Editing a minibinder against a bacterial winged helix-turn-helix regulator

The target was a bacterial winged helix-turn-helix transcriptional regulator, with this sequence: MRSFDIRLDTTFGALADPTRRAILAQLALGEATVMDIARPFAMSQPAVSRHLKVLEGAGLIVRRIEGTKRPCRLVPGALDAVDDWLRQLRAGLEANYDRLDALLAAPRPN

The starting design was a 69-residue, three-helix minibinder: SDEEDEEIAELIESNEVILELFEEAYKYLDEGGLLDKLLKNFSEEDLEEIINEARSKIAEYKAELAARQ

Predicted starting complex, target first:
């Protein structure tokens, strides 16, 4: 079992929810507490906290303790594995185009 | 040759799988504007161009393979 496959599965699982994607987009702009996130989404703080636990379990955010607050921030490079994977897939498409173009351009025997 | 036609078919199938993966990733990463904020190497336009090109090229390659039969 390859560790990068498990990380991709976990990452896509976390991203499969539109609310979690919107939370990540907000955190890309800066740190936020549960209350900061809950207000614009019109969600209860426990509901937001459940989404944050999924994002934290996927390694996409971290929380820290600051007095009575627990601000969350996006992990720098949190989607690097997805970005690298997509880059590898694009390189694969392009290599296959090159080989297909060469095979199909060659004169056919007979 | 039969070997070349088999290789062509395998390469087409490989790119069909890759296209499906790009389409799935696009679905989740495009919604909510996440692509422009979090990916380093891919904009929304980049993914749309990759997907549209792959669809077009796969269709053309399939037609060319069929014509070789």
């Amino acid at each position: 079992m390859r560790s990068f496959d498990i990380r991709l599965d976990t990452t896509f699982g976390a991203l499969a929810d539109p609310t979690r994607r919107a939370i990540l987009a907000q955190l890309a702009l800066g740190e936020a507490t549960v209350m900061d996130i809950a207000r614009p989404f019109a969600m209860s703080q426990p509901a937001v906290s459940r989404h944050l636990k999924v994002l934290e379990g996927a390694g996409l955010i971290v929380r820290r303790i600051e007095g009575t607050k627990r601000p969350c921030r996006l992990v720098p490079g949190a989607l690097d594995a997805v970005d690298d994977w997509l880059r590898q897939l694009r390189a694969g498409l392009e290599a296959n185009y090159d080989r297909l173009d060469a095979l199909l351009a060659a004169p056919r025997p007979n | 040759s039969d070997e070349e036609d088999e290789e062509i078919a395998e390469l087409i199938e490989s790119n069909e799988v890759i296209l499906e993966l790009f389409e799935e990733a696009y679905k989740y990463l495009d919604e909510g504007g996440l692509l422009d904020k979090l990916l380093k190497n891919f904009s929304e336009e980049d993914l749309e161009e990759i997907i549209n090109e792959a669809r077009s090229k796969i269709a053309e390659y399939k037609a060319e393979l069929a014509a070789r039969q």

Much of the site ran along a target helix bearing Trp85, Leu86, Leu89, Leu93, Leu100 and Leu104, interspersed with polar residues such as Asp83, Arg90 and Asn96. The binder's first and third helices lay against this stretch, while its middle reached toward the target's Phe12, Arg21 and Ala25. All structures and outcomes here were predicted by computer, and none was tested experimentally.

The first design made the binder edits E7S, I18V and L38A, and ranked level with the start. Ser7 gave up a salt bridge to the target's Arg99, Val18 no longer reached its Gly92, and Ala38 lost its Leu74 but kept Leu79. These contacts seemed dispensable, and the start remained the running best.

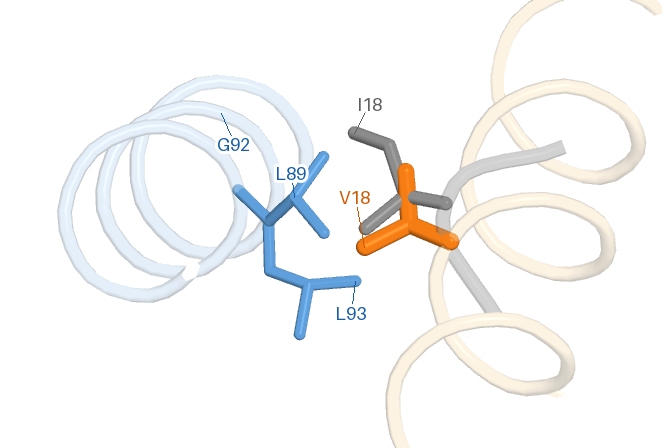
I18V is shown beside the target's Leu89, Gly92 and Leu93, with the old side chain gray, the new one orange and target residues blue. In every panel, a dashed line is a polar contact in that particular model; a bond that most other predictions lack is treated as absent in the text.

With N15S, E31Q and Y61M, predicted binding was essentially unchanged. Ser15 preserved the hydrogen bond to the target's Asn96, and Gln31 replaced a salt bridge to its Arg21 with a hydrogen bond. Met61 stayed against the target's Tyr97 and Leu100 but lost Leu104 and the bond to Asp101. None was kept.

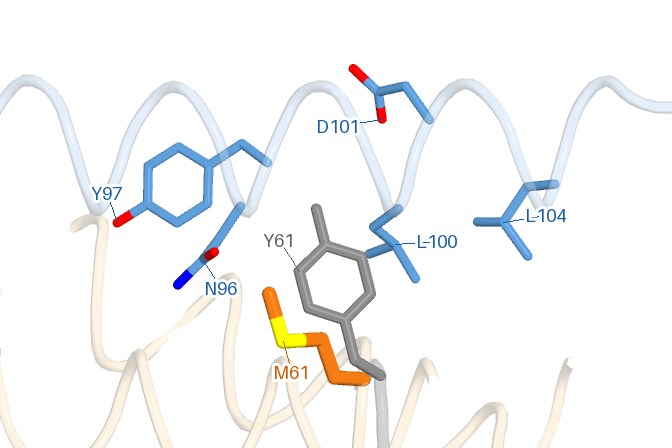
Y61M is shown with the target's Tyr97, Leu100, Asp101 and Leu104.

I8N and L34I together ranked about the same as the start and were set aside. Polar Asn8 retained only Leu100 from a cluster of target leucines, and Ile34 held the target's Arg21 while losing Leu24 and Ala25. New hydrogen bonds near the target's Leu93 and Tyr97 may have compensated.

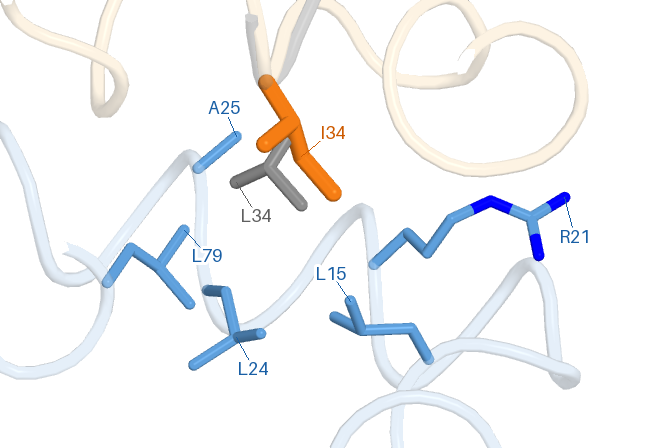
L34I appears with the target's Arg21, Leu24 and Ala25.

The design with F22E, K37L and R68E was predicted to bind far more weakly and was dropped. The binder's Phe22 had nestled among the target's Leu86, Leu89, Arg90 and Leu93, whereas Glu22 offered only a salt bridge to Arg90. Leu37 gained the target's Ala28 and Leu79, and Glu68 left its Arg108. Putting a charge among leucines was the likeliest cost, though no design isolated it.

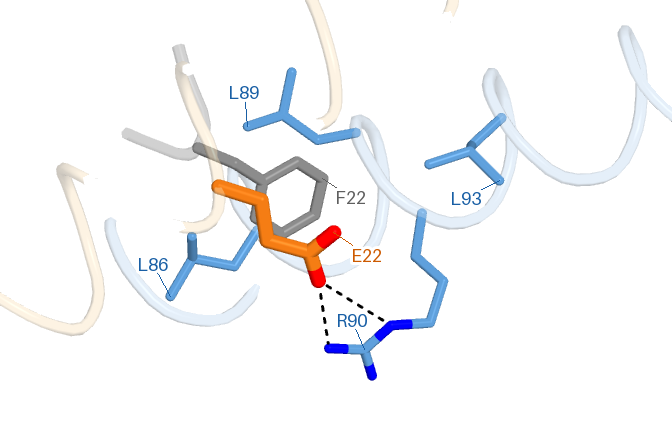
F22E is shown with the target's Leu86, Leu89, Arg90 and Leu93.

Combining I18V, A54Y and R68I ranked worse, so the start stayed in place. Val18 again lost the target's Gly92, Tyr54 gained its Leu93, Tyr97 and a hydrogen bond to Glu94, and Ile68 only grazed its Arg108. Since Val18 had been tolerated earlier, suspicion fell on the other two edits, but the contacts gave no clear cause.

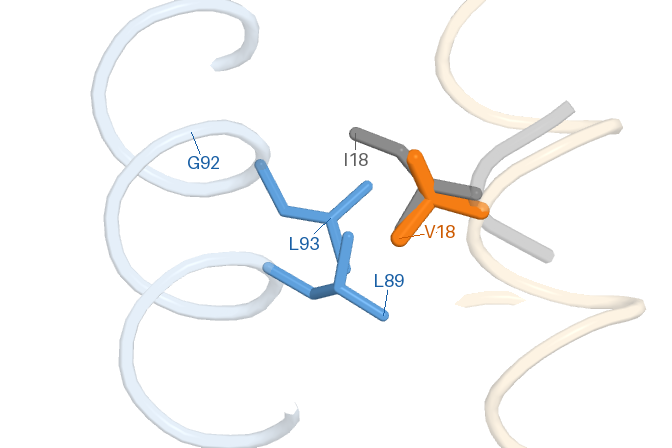
I18V is drawn with the target's Leu89, Gly92 and Leu93.

N15F and A25Q were predicted to diminish binding sharply, and neither was retained. Phe15 reached the target's Tyr97 but forfeited the hydrogen bond to Asn96 that both asparagine and serine had made. Gln25 placed a polar amide against the target's Phe12 and Trp85. Either mismatch could have been responsible.

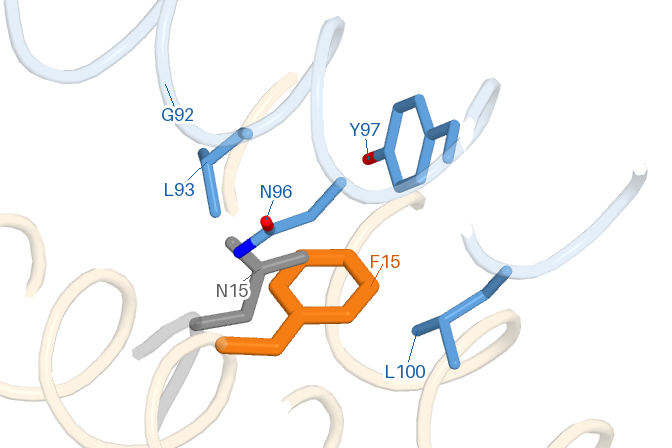
N15F is shown with the target's Leu93, Asn96 and Tyr97.

For I8K, A25I and Y28F, the ranking hardly moved. Lys8 met the same target leucines as isoleucine had, presumably through its hydrocarbon stem. Ile25 extended from the target's Phe12 to Trp85 and Leu86, suggesting there was room here for a larger nonpolar group. Phe28 added the target's Leu15 and Arg21. The running best did not change.

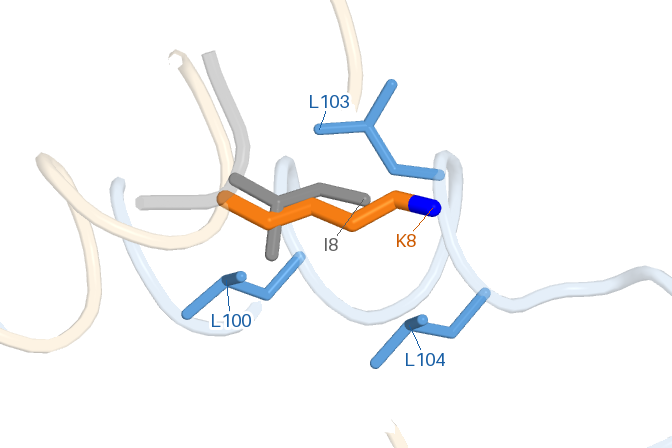
I8K appears beside the target's Leu100, Leu103 and Leu104.

Y28L, K37R and K40D also left predicted binding about where it was, and were not adopted. Leu28 traded the target's Ala16 for Phe12, Leu15 and Arg21, while Arg37 bonded to the backbone of its Ala25. Asp40 turned a salt bridge with the target's Asp80 into a like-charge pairing, yet its backbone bond to Asp83 survived and perhaps mattered more.

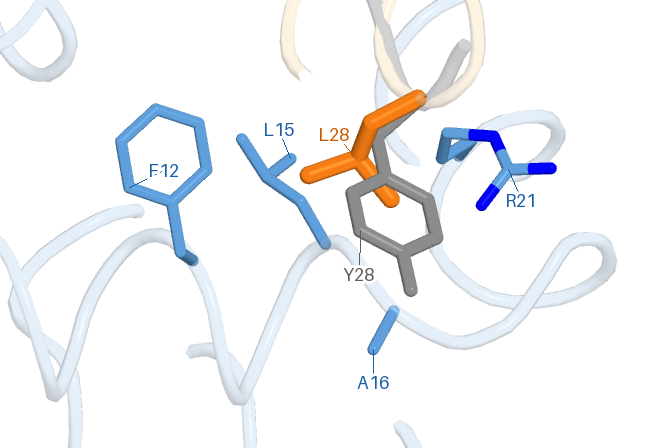
Y28L is shown with the target's Phe12, Leu15, Ala16 and Arg21.

A design carrying Y28M, L38F and I50L ranked alongside the start without replacing it. Met28 shifted from the target's Ala16 to Phe12 and Arg21, Phe38 kept the leucine's partners, and Leu50 added the target's Leu93, which the binder's Phe22 lost. These nonpolar swaps appeared mainly to redistribute the packing.

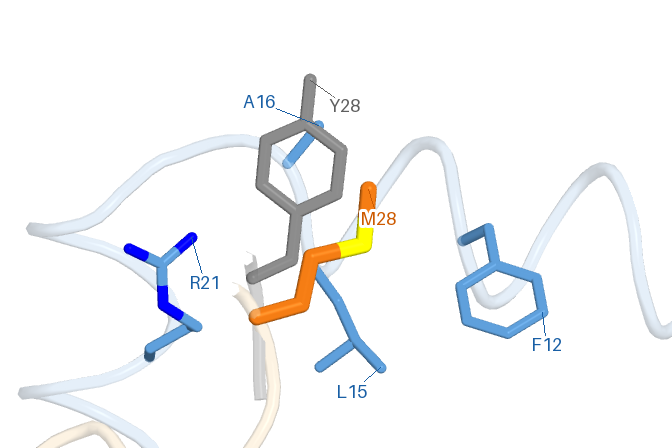
Y28M is drawn with the target's Phe12, Ala16 and Arg21.

With L21Q and E24M, predicted binding was stronger, and this design became the running best. Gln21 lay against the target's Trp85 and Leu89, just as leucine had. The binder's Glu24 had lacked a lasting partner, but Met24 settled against the target's Phe12 and Trp85. Flexible, nonpolar methionine suits aromatic rings, so it plausibly supplied the gain, although the edits were only tried together.

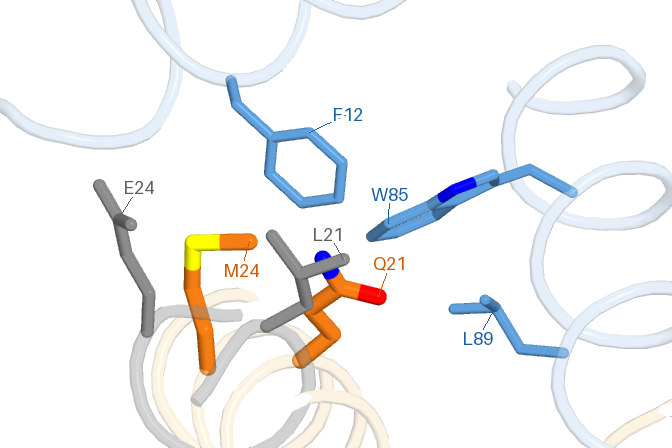
L21Q and E24M are shown with the target's Phe12, Trp85 and Leu89.

On that background, E31D and G32E were predicted to boost binding further, and both were carried forward. The shorter Asp31 kept the salt bridge to the target's Arg21 and also nestled against that side chain. Where glycine had only brushed the target's Ala25, Glu32 covered Arg21, Ala22 and Ala25. A closer-fitting, more acidic loop probably complemented the arginine.

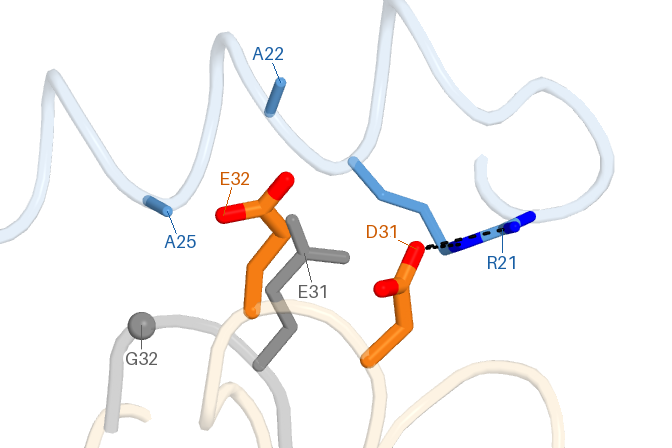
G32E and E31D appear with the target's Arg21, Ala22 and Ala25.

The pair E32R and I50F ranked lower than the new running best and was discarded. Arg32 kept the target's Ala22 and Ala25 but lost Arg21, as might be expected between positive charges. Phe50 took up the target's Leu93 as the binder's Phe22 lost it. Leu50 had done likewise without evident harm, which pointed tentatively to the charge reversal, though the bulkier ring could also have contributed.

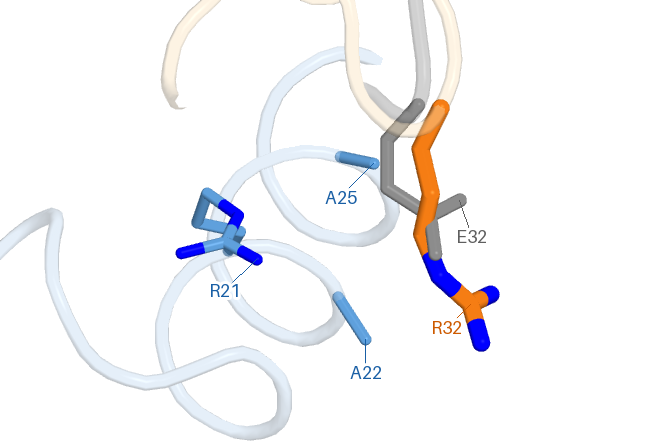
E32R is shown with the target's Arg21, Ala22 and Ala25.

F42Y and A67Q made no appreciable difference to the ranking and were left behind. Tyr42 stayed against the target's Leu86 and exchanged packing with Arg87 for a hydrogen bond to its backbone, apparently an even trade. Gln67 found no lasting partner where alanine had skimmed the target's Arg108.

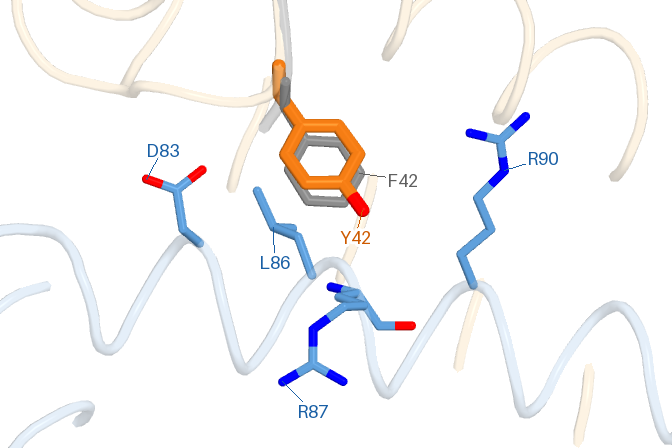
F42Y is drawn with the target's Asp83, Leu86, Arg87 and Arg90.

The design with F22Y and L34I was predicted to bind about as tightly as the running best, which stood. Tyr22 preserved the phenylalanine's packing and added hydrogen bonds to the target backbone at Leu86 and Arg90. Ile34 again lost the target's Leu24 and Ala25. The contrast with Glu22 suggested that the ring was what this pocket needed.

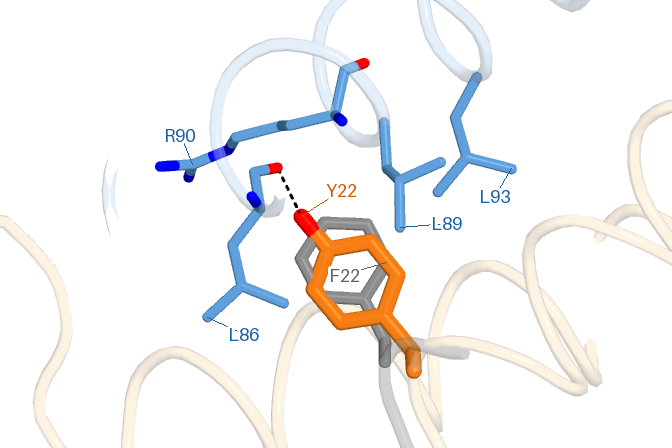
F22Y appears among the target's Leu86, Leu89, Arg90 and Leu93.

I12M and I18W produced a similar ranking too, and were not kept. Met12 made firmer contact with the target's Leu100, while Trp18 covered its Leu89, Gly92 and Leu93, as isoleucine had. Nearby, the binder's Ser14 lost its hydrogen bond to the target's Asn96, although the backbone of the binder's Leu11 gained one. Extra bulk seemed to bring no net benefit.

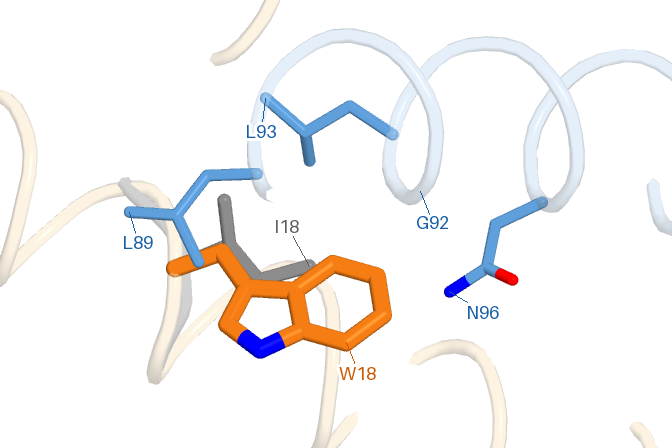
I18W is shown with the target's Leu89, Gly92, Leu93 and Asn96.

After L34Y and L38I, predicted binding was much weaker, and both edits were rejected. Tyr34 lost the target's Arg21 and Leu24, sitting against Ala22 and Ala25, while Ile38 spread from its Leu79 to Leu24 and Ala25. The binder's Asp31 and Glu32 both lost their packing against Arg21. Position 38 had tolerated alanine and phenylalanine, so the likelier explanation was that the large tyrosine dislodged the acidic loop.

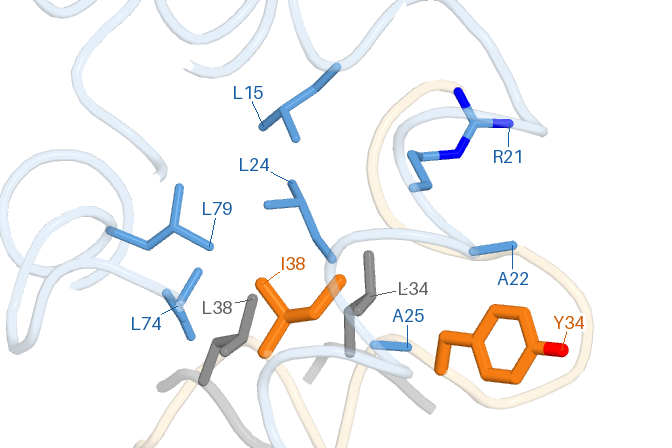
L34Y and L38I are drawn with the target's Arg21, Ala22, Leu24, Ala25 and Leu79.

L35A, E45K and E64A ranked higher, and this design became the running best. Position 35 had no lasting target contact before or after, Lys45 only brushed the target's Arg90, and Ala64 touched its Leu104 as glutamate had. Elsewhere, the binder's Ala25 regained the target's Leu86, and its Tyr28 shifted from the target's Phe12 to Leu15. These small changes did not explain the gain.

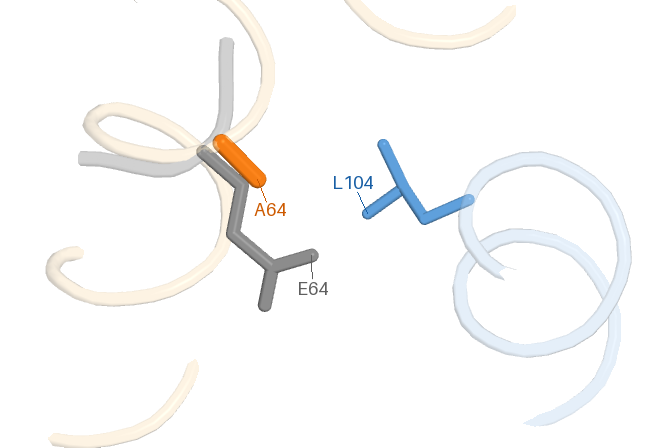
E64A is shown beside the target's Leu104.

That design was the best overall, carrying L21Q, E24M, E31D, G32E, L35A, E45K and E64A. It ranked far better than the start and had a confidently predicted interface.

Its sequence was: SDEEDEEIAELIESNEVILEQFEMAYKYLDDEGLADKLLKNFSEKDLEEIINEARSKIAEYKAALAARQ

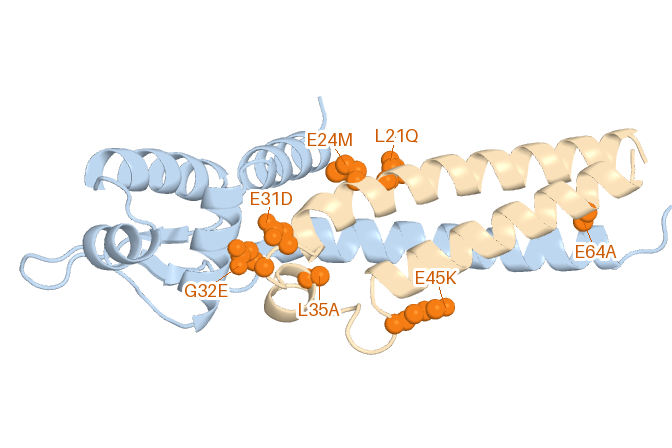
The whole final complex is shown with the target pale blue, the binder pale orange and the side chains that differ from the start as orange spheres.

Taken together, the predictions favored nonpolar cover for the target's long helix, centred on an aromatic ring at binder position 22 among Leu86, Leu89 and Leu93. Binder residues Ile8, Leu11, Ile18, Phe42 and Tyr61 extended that cover, though several accepted substitutes. Methionine at binder position 24 and a nonpolar residue at 25 suited the target's Phe12 and Trp85.

Around the target's Arg21, the predictions favored acidic residues at binder positions 31 and 32, with leucine or isoleucine at 34. They also favored a small hydrogen-bonding side chain at binder position 15 for the target's Asn96, and retained backbone bonds from binder positions 40 and 41 to its Asp83.

The choices to avoid, each inferred from designs with several edits, were a charge at binder position 22, a large ring at 15 or 34, a polar amide at 25 and a positive charge at 32. Both replacements of the binder's Arg68, and tyrosine at 54, also appeared only in lower-ranking designs, for reasons that remained unclear.